# Substitutions in a minibinder against a Treponema helix-turn-helix protein

The target is a helix-turn-helix domain-containing protein from Treponema, possibly one domain of it.

Target sequence: MLTQNDKLDNSSIHDVELLSRSEACKFLHVSQSMLDTHLKIPKVRIGHKVLYTKKALLIFLEEAQSNE

Starting binder sequence: SVPALEAILAKIYLYVFRVIGLFRRGKVSLDVVKRALRTVQRLERIVRRAKSRAKSERDINALSDFLNTIDYLKSLLREVIREAEQ

Structure prediction before any mutation:
Amino acid sequence: MLTQNDKLDNSSIHDVELLSRSEACKFLHVSQSMLDTHLKIPKVRIGHKVLYTKKALLIFLEEAQSNE
Amino acid sequence: SVPALEAILAKIYLYVFRVIGLFRRGKVSLDVVKRALRTVQRLERIVRRAKSRAKSERDINALSDFLNTIDYLKSLLREVIREAEQ
Repeated sequence: MLTQNDKLDNSSIHDVELLSRSEACKFLHVSQSMLDTHLKIPKVRIGHKVLYTKKALLIFLEEAQSNE
Repeated sequence: SVPALEAILAKIYLYVFRVIGLFRRGKVSLDVVKRALRTVQRLERIVRRAKSRAKSERDINALSDFLNTIDYLKSLLREVIREAEQ
């Protein structure tokens, strides 16, 4: 019997996975200047550090491929 | 200039992903994907020429980063073409 608890989604791991600016650049294959200046991806600031969630990076790539 | 090339590369980066998405949904033909590859290759030649003329280490490094991005875009498009022609 499958329950509503079976709907827990592995994609929720990406909500908590934080990448540095450098790690986001490696994931997207872009320079820091391109990431900061031309790709408008939501970021998380903790003090002076800029971080990205993996979810935000994946959504960016999905939207780049979308008709919309 | 290096900033101008970066802006062009960013537009082509987004364009490549859009073309791949459209192709996978059957909205554009394989010829459109192949044309995108030729566009990226044209940009590559422009960036390589700019790198050969660059005087500062800052500009050389920036242009090298652009070539790394270009290599990635070429690999994405070539994979799509290879899968489609199997």

All structures and binding outcomes here are computed predictions, not laboratory measurements.

## The binder's helices and a connecting loop

What does F17T, in the binder's first helix, do to binding?

Result: Predicted affinity falls sharply. Phe17 lies against the target's Leu61, Ala64 and Gln65, while threonine reaches only the last two. A small, polar, β-branched side chain probably suits this partly hydrophobic helical site poorly.

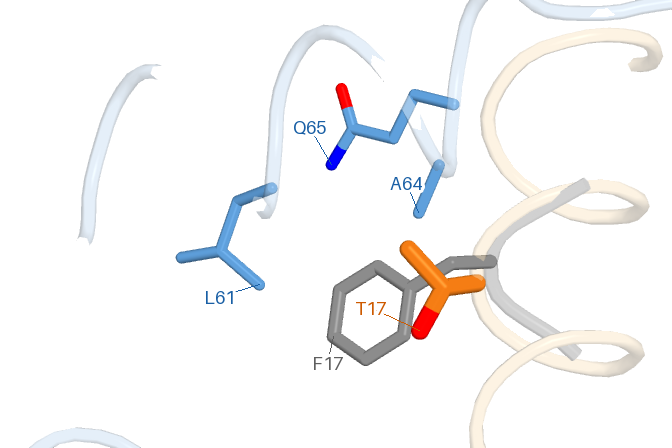
F17T beside target Leu61, Ala64 and Gln65, with the old side chain gray, the new one orange and target residues blue. Throughout, dashed lines are the polar contacts of just the one model drawn; the description keeps to bonds found in a majority of the models.

How does R24H/T69H, spanning helices 1 and 3, compare with the parent sequence?

Result: It is expected to be a much weaker binder. In the parent, Arg24 only grazes target Gln65, and Thr69 hydrogen-bonds to the backbone of target His29. A histidine ring might not preserve that bond, but the variant has no reliable pose, and neither substitution is tested alone.

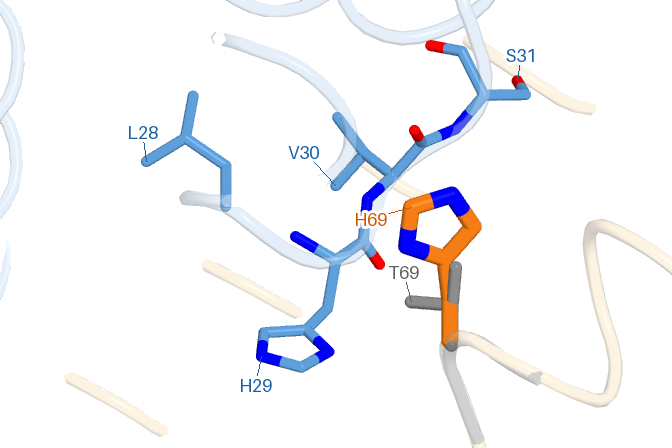
T69H, overlaid on the parent's pose, near target Leu28, His29, Val30 and Ser31.

What happens with A10V/F17I, both in helix 1?

Result: The pair is expected to reduce affinity. Val10 retains alanine's contacts with target Met34 and His38, while Ile17 misses target Leu61. The binder's Glu6 also stops packing against target Ser33, and its Arg18 loses a backbone hydrogen bond to target Ala64. Two β-branched residues may sit awkwardly in the helix.

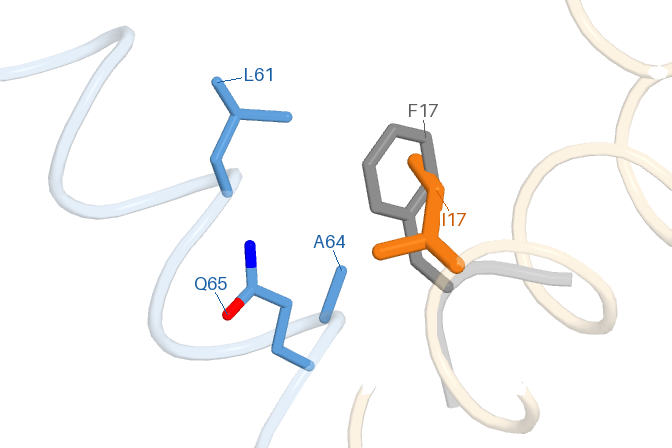
F17I with target Leu61, Ala64 and Gln65.

Does K55R, in a binder loop, make a difference?

Result: Predicted affinity is essentially unchanged, and the parent sequence stays. Neither residue makes lasting contact with the target, and the positive charge is conserved.

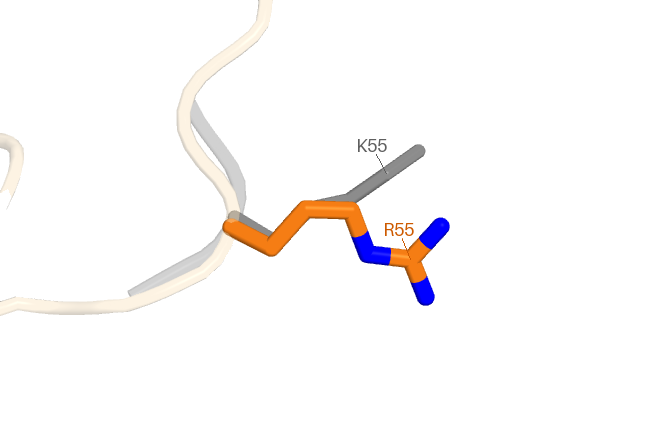
K55R, with no target residue near enough to draw.

## Both ends of the helix 1 face

What follows from A7G/G21L/R25K, spread along helix 1?

Result: Predicted affinity drops steeply. Position 7 skims target His38 either way, and Leu21 adds packing against target Gln65 and Ser66. However, Lys25 loses both of arginine's contacts, a hydrogen bond to the target's Gln65 backbone and packing against its Ser66. The binder's Glu6 gains a bond to the backbone of target Met34, but its Phe17 and Arg18 let go of target Ala64. Bulk at 21 may displace the helix, and glycine at 7 may loosen it.

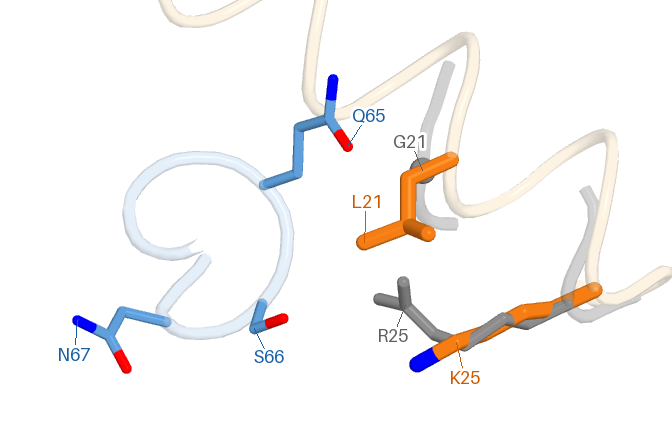
R25K and G21L near target Gln65, Ser66 and Asn67.

How does the design fare with E6L/K27Y, early in helix 1 and in the following loop?

Result: A large loss of affinity is predicted. Leu6 still rests against target Ser33, Met34 and His38, but cannot form glutamate's hydrogen bonds to the serine and histidine. Tyr27 gives up only a faint contact with target Asn67, so the missing bonds are the likelier cause.

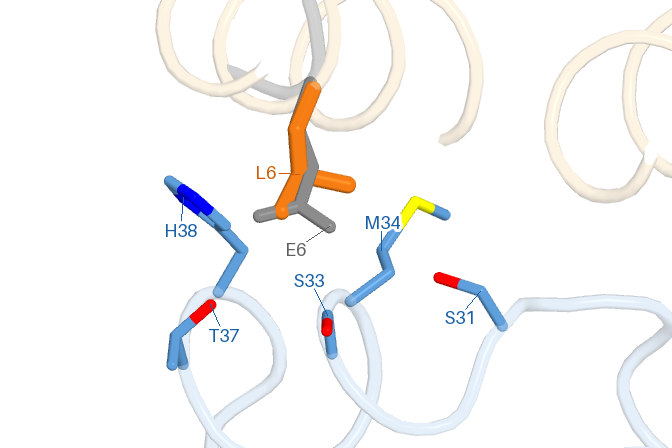
E6L among target Ser31, Ser33, Met34, Thr37 and His38.

What is the effect of R18E, a charge reversal in helix 1?

Result: This substitution is expected to reduce affinity greatly, and no dependable pose emerges. Arg18 bonds to target Ala64 backbone to backbone, which glutamate could also do, so that contact does not explain the loss. Repulsion from the target's acidic final residue, Glu68, is one possibility.

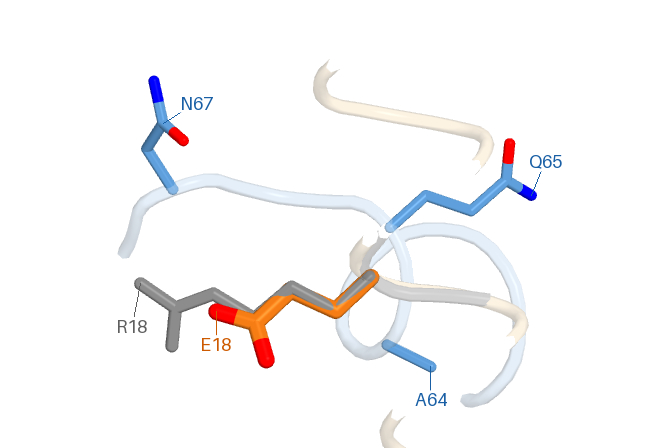
R18E, placed on the parent's pose, near target Ala64, Gln65 and Asn67.

And E6T/F17W/G21L, all in helix 1?

Result: A far weaker binder is expected, and its position on the target is uncertain. Threonine may be too short for Glu6's bonds to target Ser33 and His38, while tryptophan and leucine could crowd the area around target Gln65. Their separate effects are unknown.

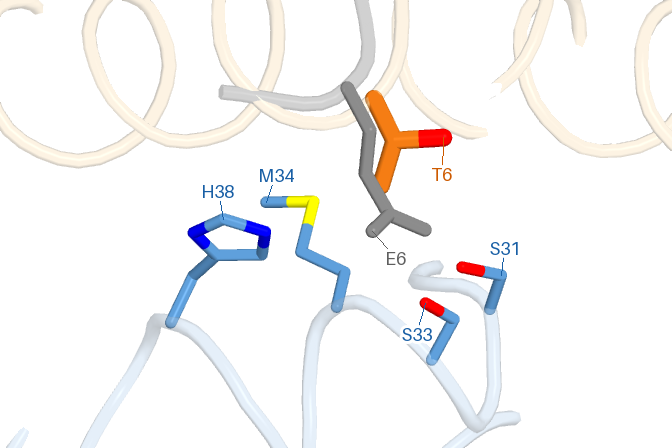
E6T with target Ser31, Ser33, Met34 and His38.

## Around the target's C-terminal end

What does F17L do in the middle of helix 1?

Result: Predicted affinity rises, and this design becomes the parent sequence. Of phenylalanine's three target partners, Leu17 keeps only Ala64. The binder's Arg18 exchanges its backbone bond to that alanine for packing against target Glu68, and its Arg25 gains a bond to the backbone of target Ser66.

Leucine is hydrophobic and favors helices, and its smaller size may let the target's tail settle against the binder. It also lacks the contact with target Leu61, so losing that contact cannot by itself explain the threonine and isoleucine outcomes.

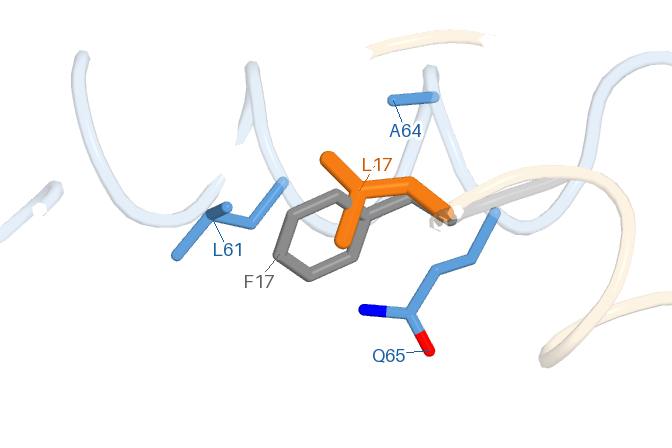
F17L beside target Leu61, Ala64 and Gln65.

What comes of G21Q/K27H/T69M, in helix 1, the following loop and helix 3?

Result: Predicted affinity falls a long way, and the complex cannot be placed with confidence. Gly21 and Lys27 only brush target Gln65 and Glu68, respectively. Glutamine may need more room than is available, and methionine lacks the hydroxyl with which Thr69 can bond to the backbone of target His29.

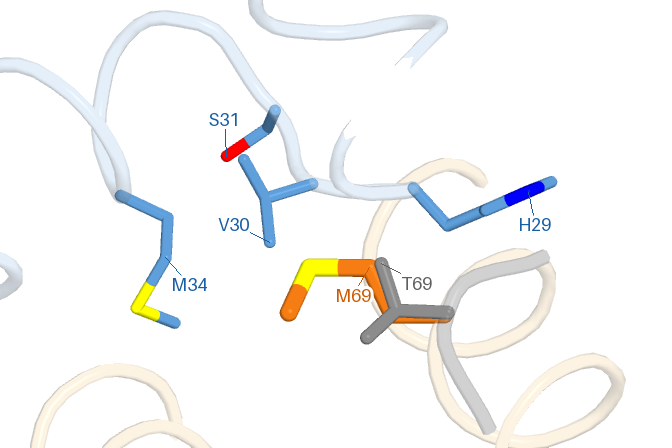
T69M near target His29, Val30, Ser31 and Met34.

How does L9Y/L22R/R25K, along helix 1, affect binding?

Result: The combination is expected to reduce affinity substantially. Tyr9 packs against target Met34 as leucine does, and Arg22 gains a salt bridge to target Glu68. Yet Lys25 makes only glancing contacts where arginine has its own bridge to that glutamate and hydrogen bonds to the target's backbone at Gln65 and Ser66. Lysine conserves the charge but perhaps cannot replace a guanidinium group that engages several partners at once.

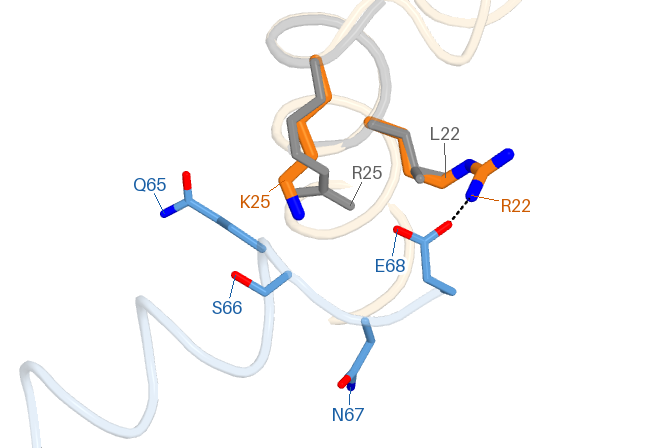
R25K and L22R along target Gln65, Ser66, Asn67 and Glu68.

What about R18F/L22K, one turn apart in helix 1?

Result: The design is expected to be a stronger binder, and both substitutions enter the parent sequence. The contacts are unchanged: position 18 lies against target Asn67 and Glu68, and position 22 against that same glutamate. Lysine may complement the acidic tail better than leucine, though neither substitution can be credited separately.

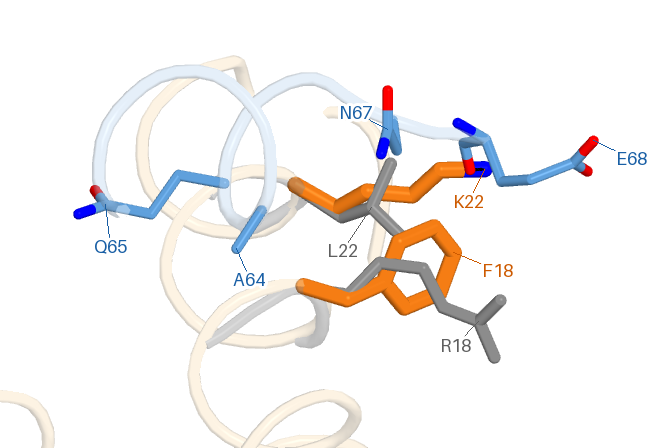
R18F and L22K with target Ala64, Gln65, Asn67 and Glu68.

## Across the target's hydrophobic surface

What happens when Y13E is made in helix 1?

Result: Predicted affinity falls steeply, with no trustworthy pose. Tyr13 hydrogen-bonds to the backbone of target Leu28 and packs against the target's Val30, Met34 and Phe60. Glutamate would probably strip away that aromatic packing and put a charge among nonpolar groups.

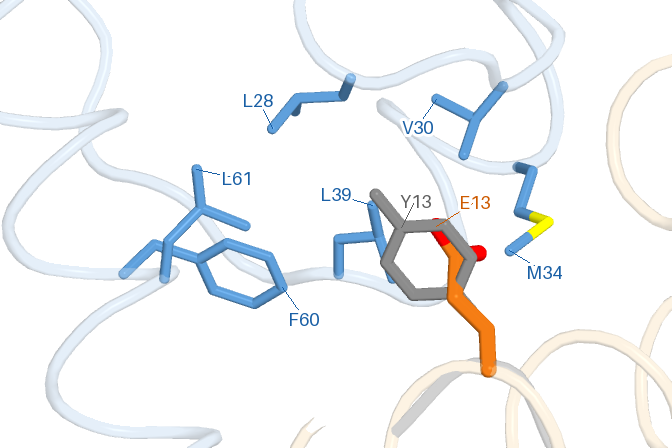
Y13E, superposed on the parent's pose, among target Leu28, Val30, Met34, Leu39, Phe60 and Leu61.

How does A10F/T69V, in helices 1 and 3, compare?

Result: It is expected to bind much more weakly. Phe10 adds target Leu39 to alanine's partners, target Met34 and His38. Val69 packs against target Val30 and Met34 but loses the hydrogen bond to the backbone of target His29. The added hydrophobic contact apparently does not offset the lost bond, possible crowding at position 10, or both.

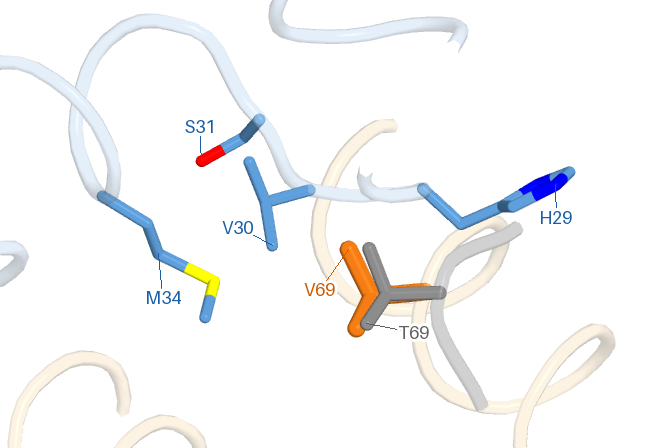
T69V near target His29, Val30, Ser31 and Met34.

What does L14Q/G21V do within helix 1?

Result: Predicted affinity declines sharply, and the binding pose is unresolved. Glutamine puts a polar amide where Leu14 meets the ring of target Phe60, while valine adds bulk where Gly21 passes target Gln65. Either could be responsible.

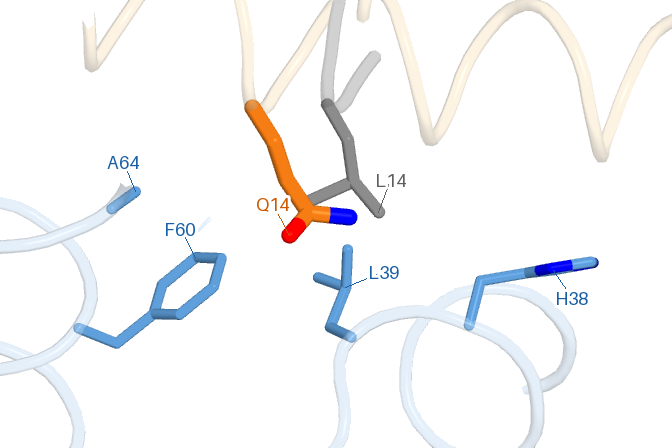
L14Q with target His38, Leu39, Phe60 and Ala64.

## The interface edges and outer surface

What is the outcome of F18R/I46R/R78S, one substitution in each helix?

Result: The set is expected to enhance affinity, and all three pass into the parent sequence. The restored Arg18 packs against target Asn67, whereas phenylalanine also touches target Glu68. Positions 46 and 78 have no stable target contact before or after. The contacts therefore do not explain the gain, which might reflect overall charge or the binder's own folding.

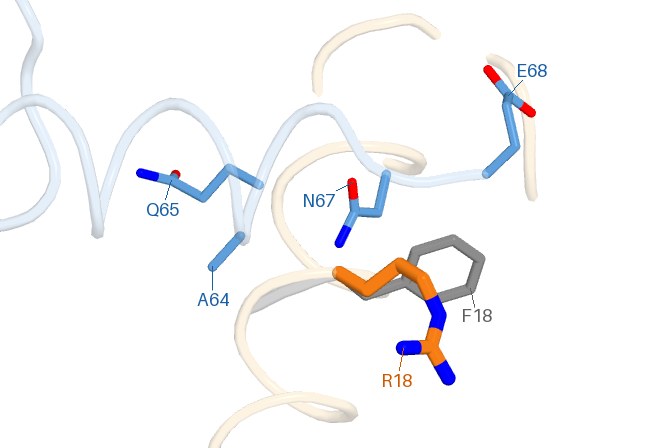
F18R beside target Ala64, Gln65, Asn67 and Glu68.

What follows from A7E/K22L/R25E in helix 1?

Result: Predicted affinity falls. Glu7 packs against target His38, which alanine hardly reaches. Leu22 touches target Asn67 in place of lysine's packing and backbone hydrogen bond with target Glu68. Glu25 loses arginine's salt bridge to that glutamate and its bond to the backbone of target Gln65. Removing two positive charges beside an acidic tail plausibly outweighs the new packing.

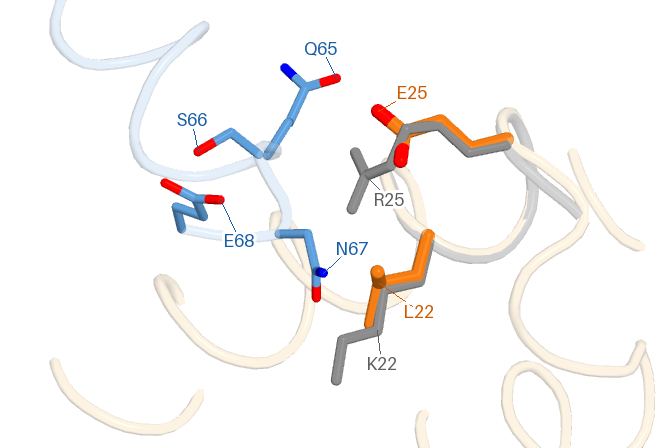
K22L and R25E near target Gln65, Ser66, Asn67 and Glu68.

How does E6N/Y13L/R24F, along helix 1, fare?

Result: A much weaker binder is predicted. Asn6 keeps a hydrogen bond to target Ser33 but loses the one to target His38, along with glutamate's packing. Leu13 touches only target Leu39, abandoning the target's Val30, Met34, Phe60 and Leu28 backbone. Phe24 loses a marginal contact with target Gln65. The losses at 6 and 13 probably matter most.

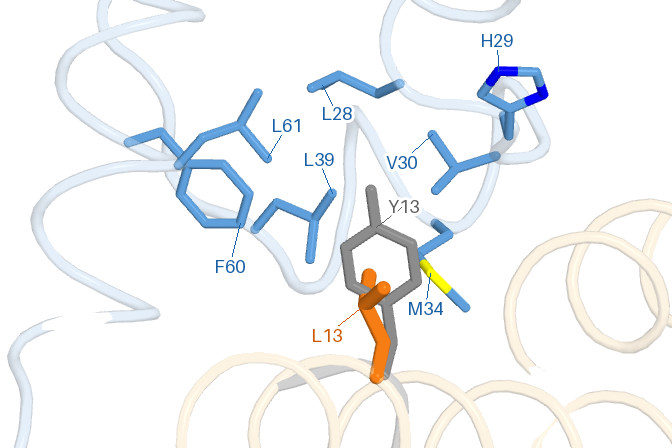
Y13L among target Leu28, His29, Val30, Met34, Leu39, Phe60 and Leu61.

## The interface as a whole

The best design carries F17L/L22K/I46R/R78S, with Arg18 as at the start. Its interface is modelled with confidence, and it is expected to be a much stronger binder than the starting design.

Final binder sequence: SVPALEAILAKIYLYVLRVIGKFRRGKVSLDVVKRALRTVQRLERRVRRAKSRAKSERDINALSDFLNTIDYLKSLLSEVIREAEQ

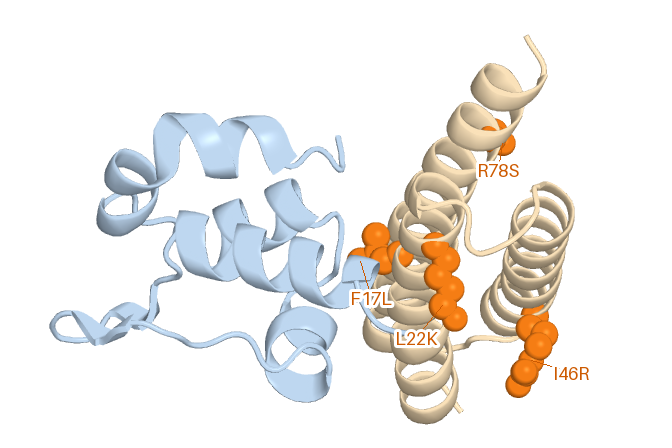
The final complex, with the target pale blue, the binder pale orange and side chains that differ from the start as orange spheres.

The predictions favor a helix 1 with a hydrophobic center and polar contacts at both ends. In the center, the binder's Tyr13 combines aromatic packing with a bond to the target's Leu28 backbone. Its Leu9 and Ala10 cover target Met34, Leu14 meets target Phe60, and Leu17, the best residue tried there, rests on target Ala64.

At one end, the binder's Glu6 supplies hydrogen bonds to target Ser33 and His38. At the other, its Arg18, Lys22 and Arg25 offer long, positive side chains to the target's tail. From helix 3, Thr69 bonds to the backbone of target His29 and Tyr72 packs against that residue.

The clearest substitutions to avoid in the binder are glutamate at 13 or 18 and threonine at 17. With less certainty, since these changes come only in combinations, the predictions also disfavor enlarging Ala10 or Gly21, making position 14 polar, and replacing Glu6, Arg25 or Thr69.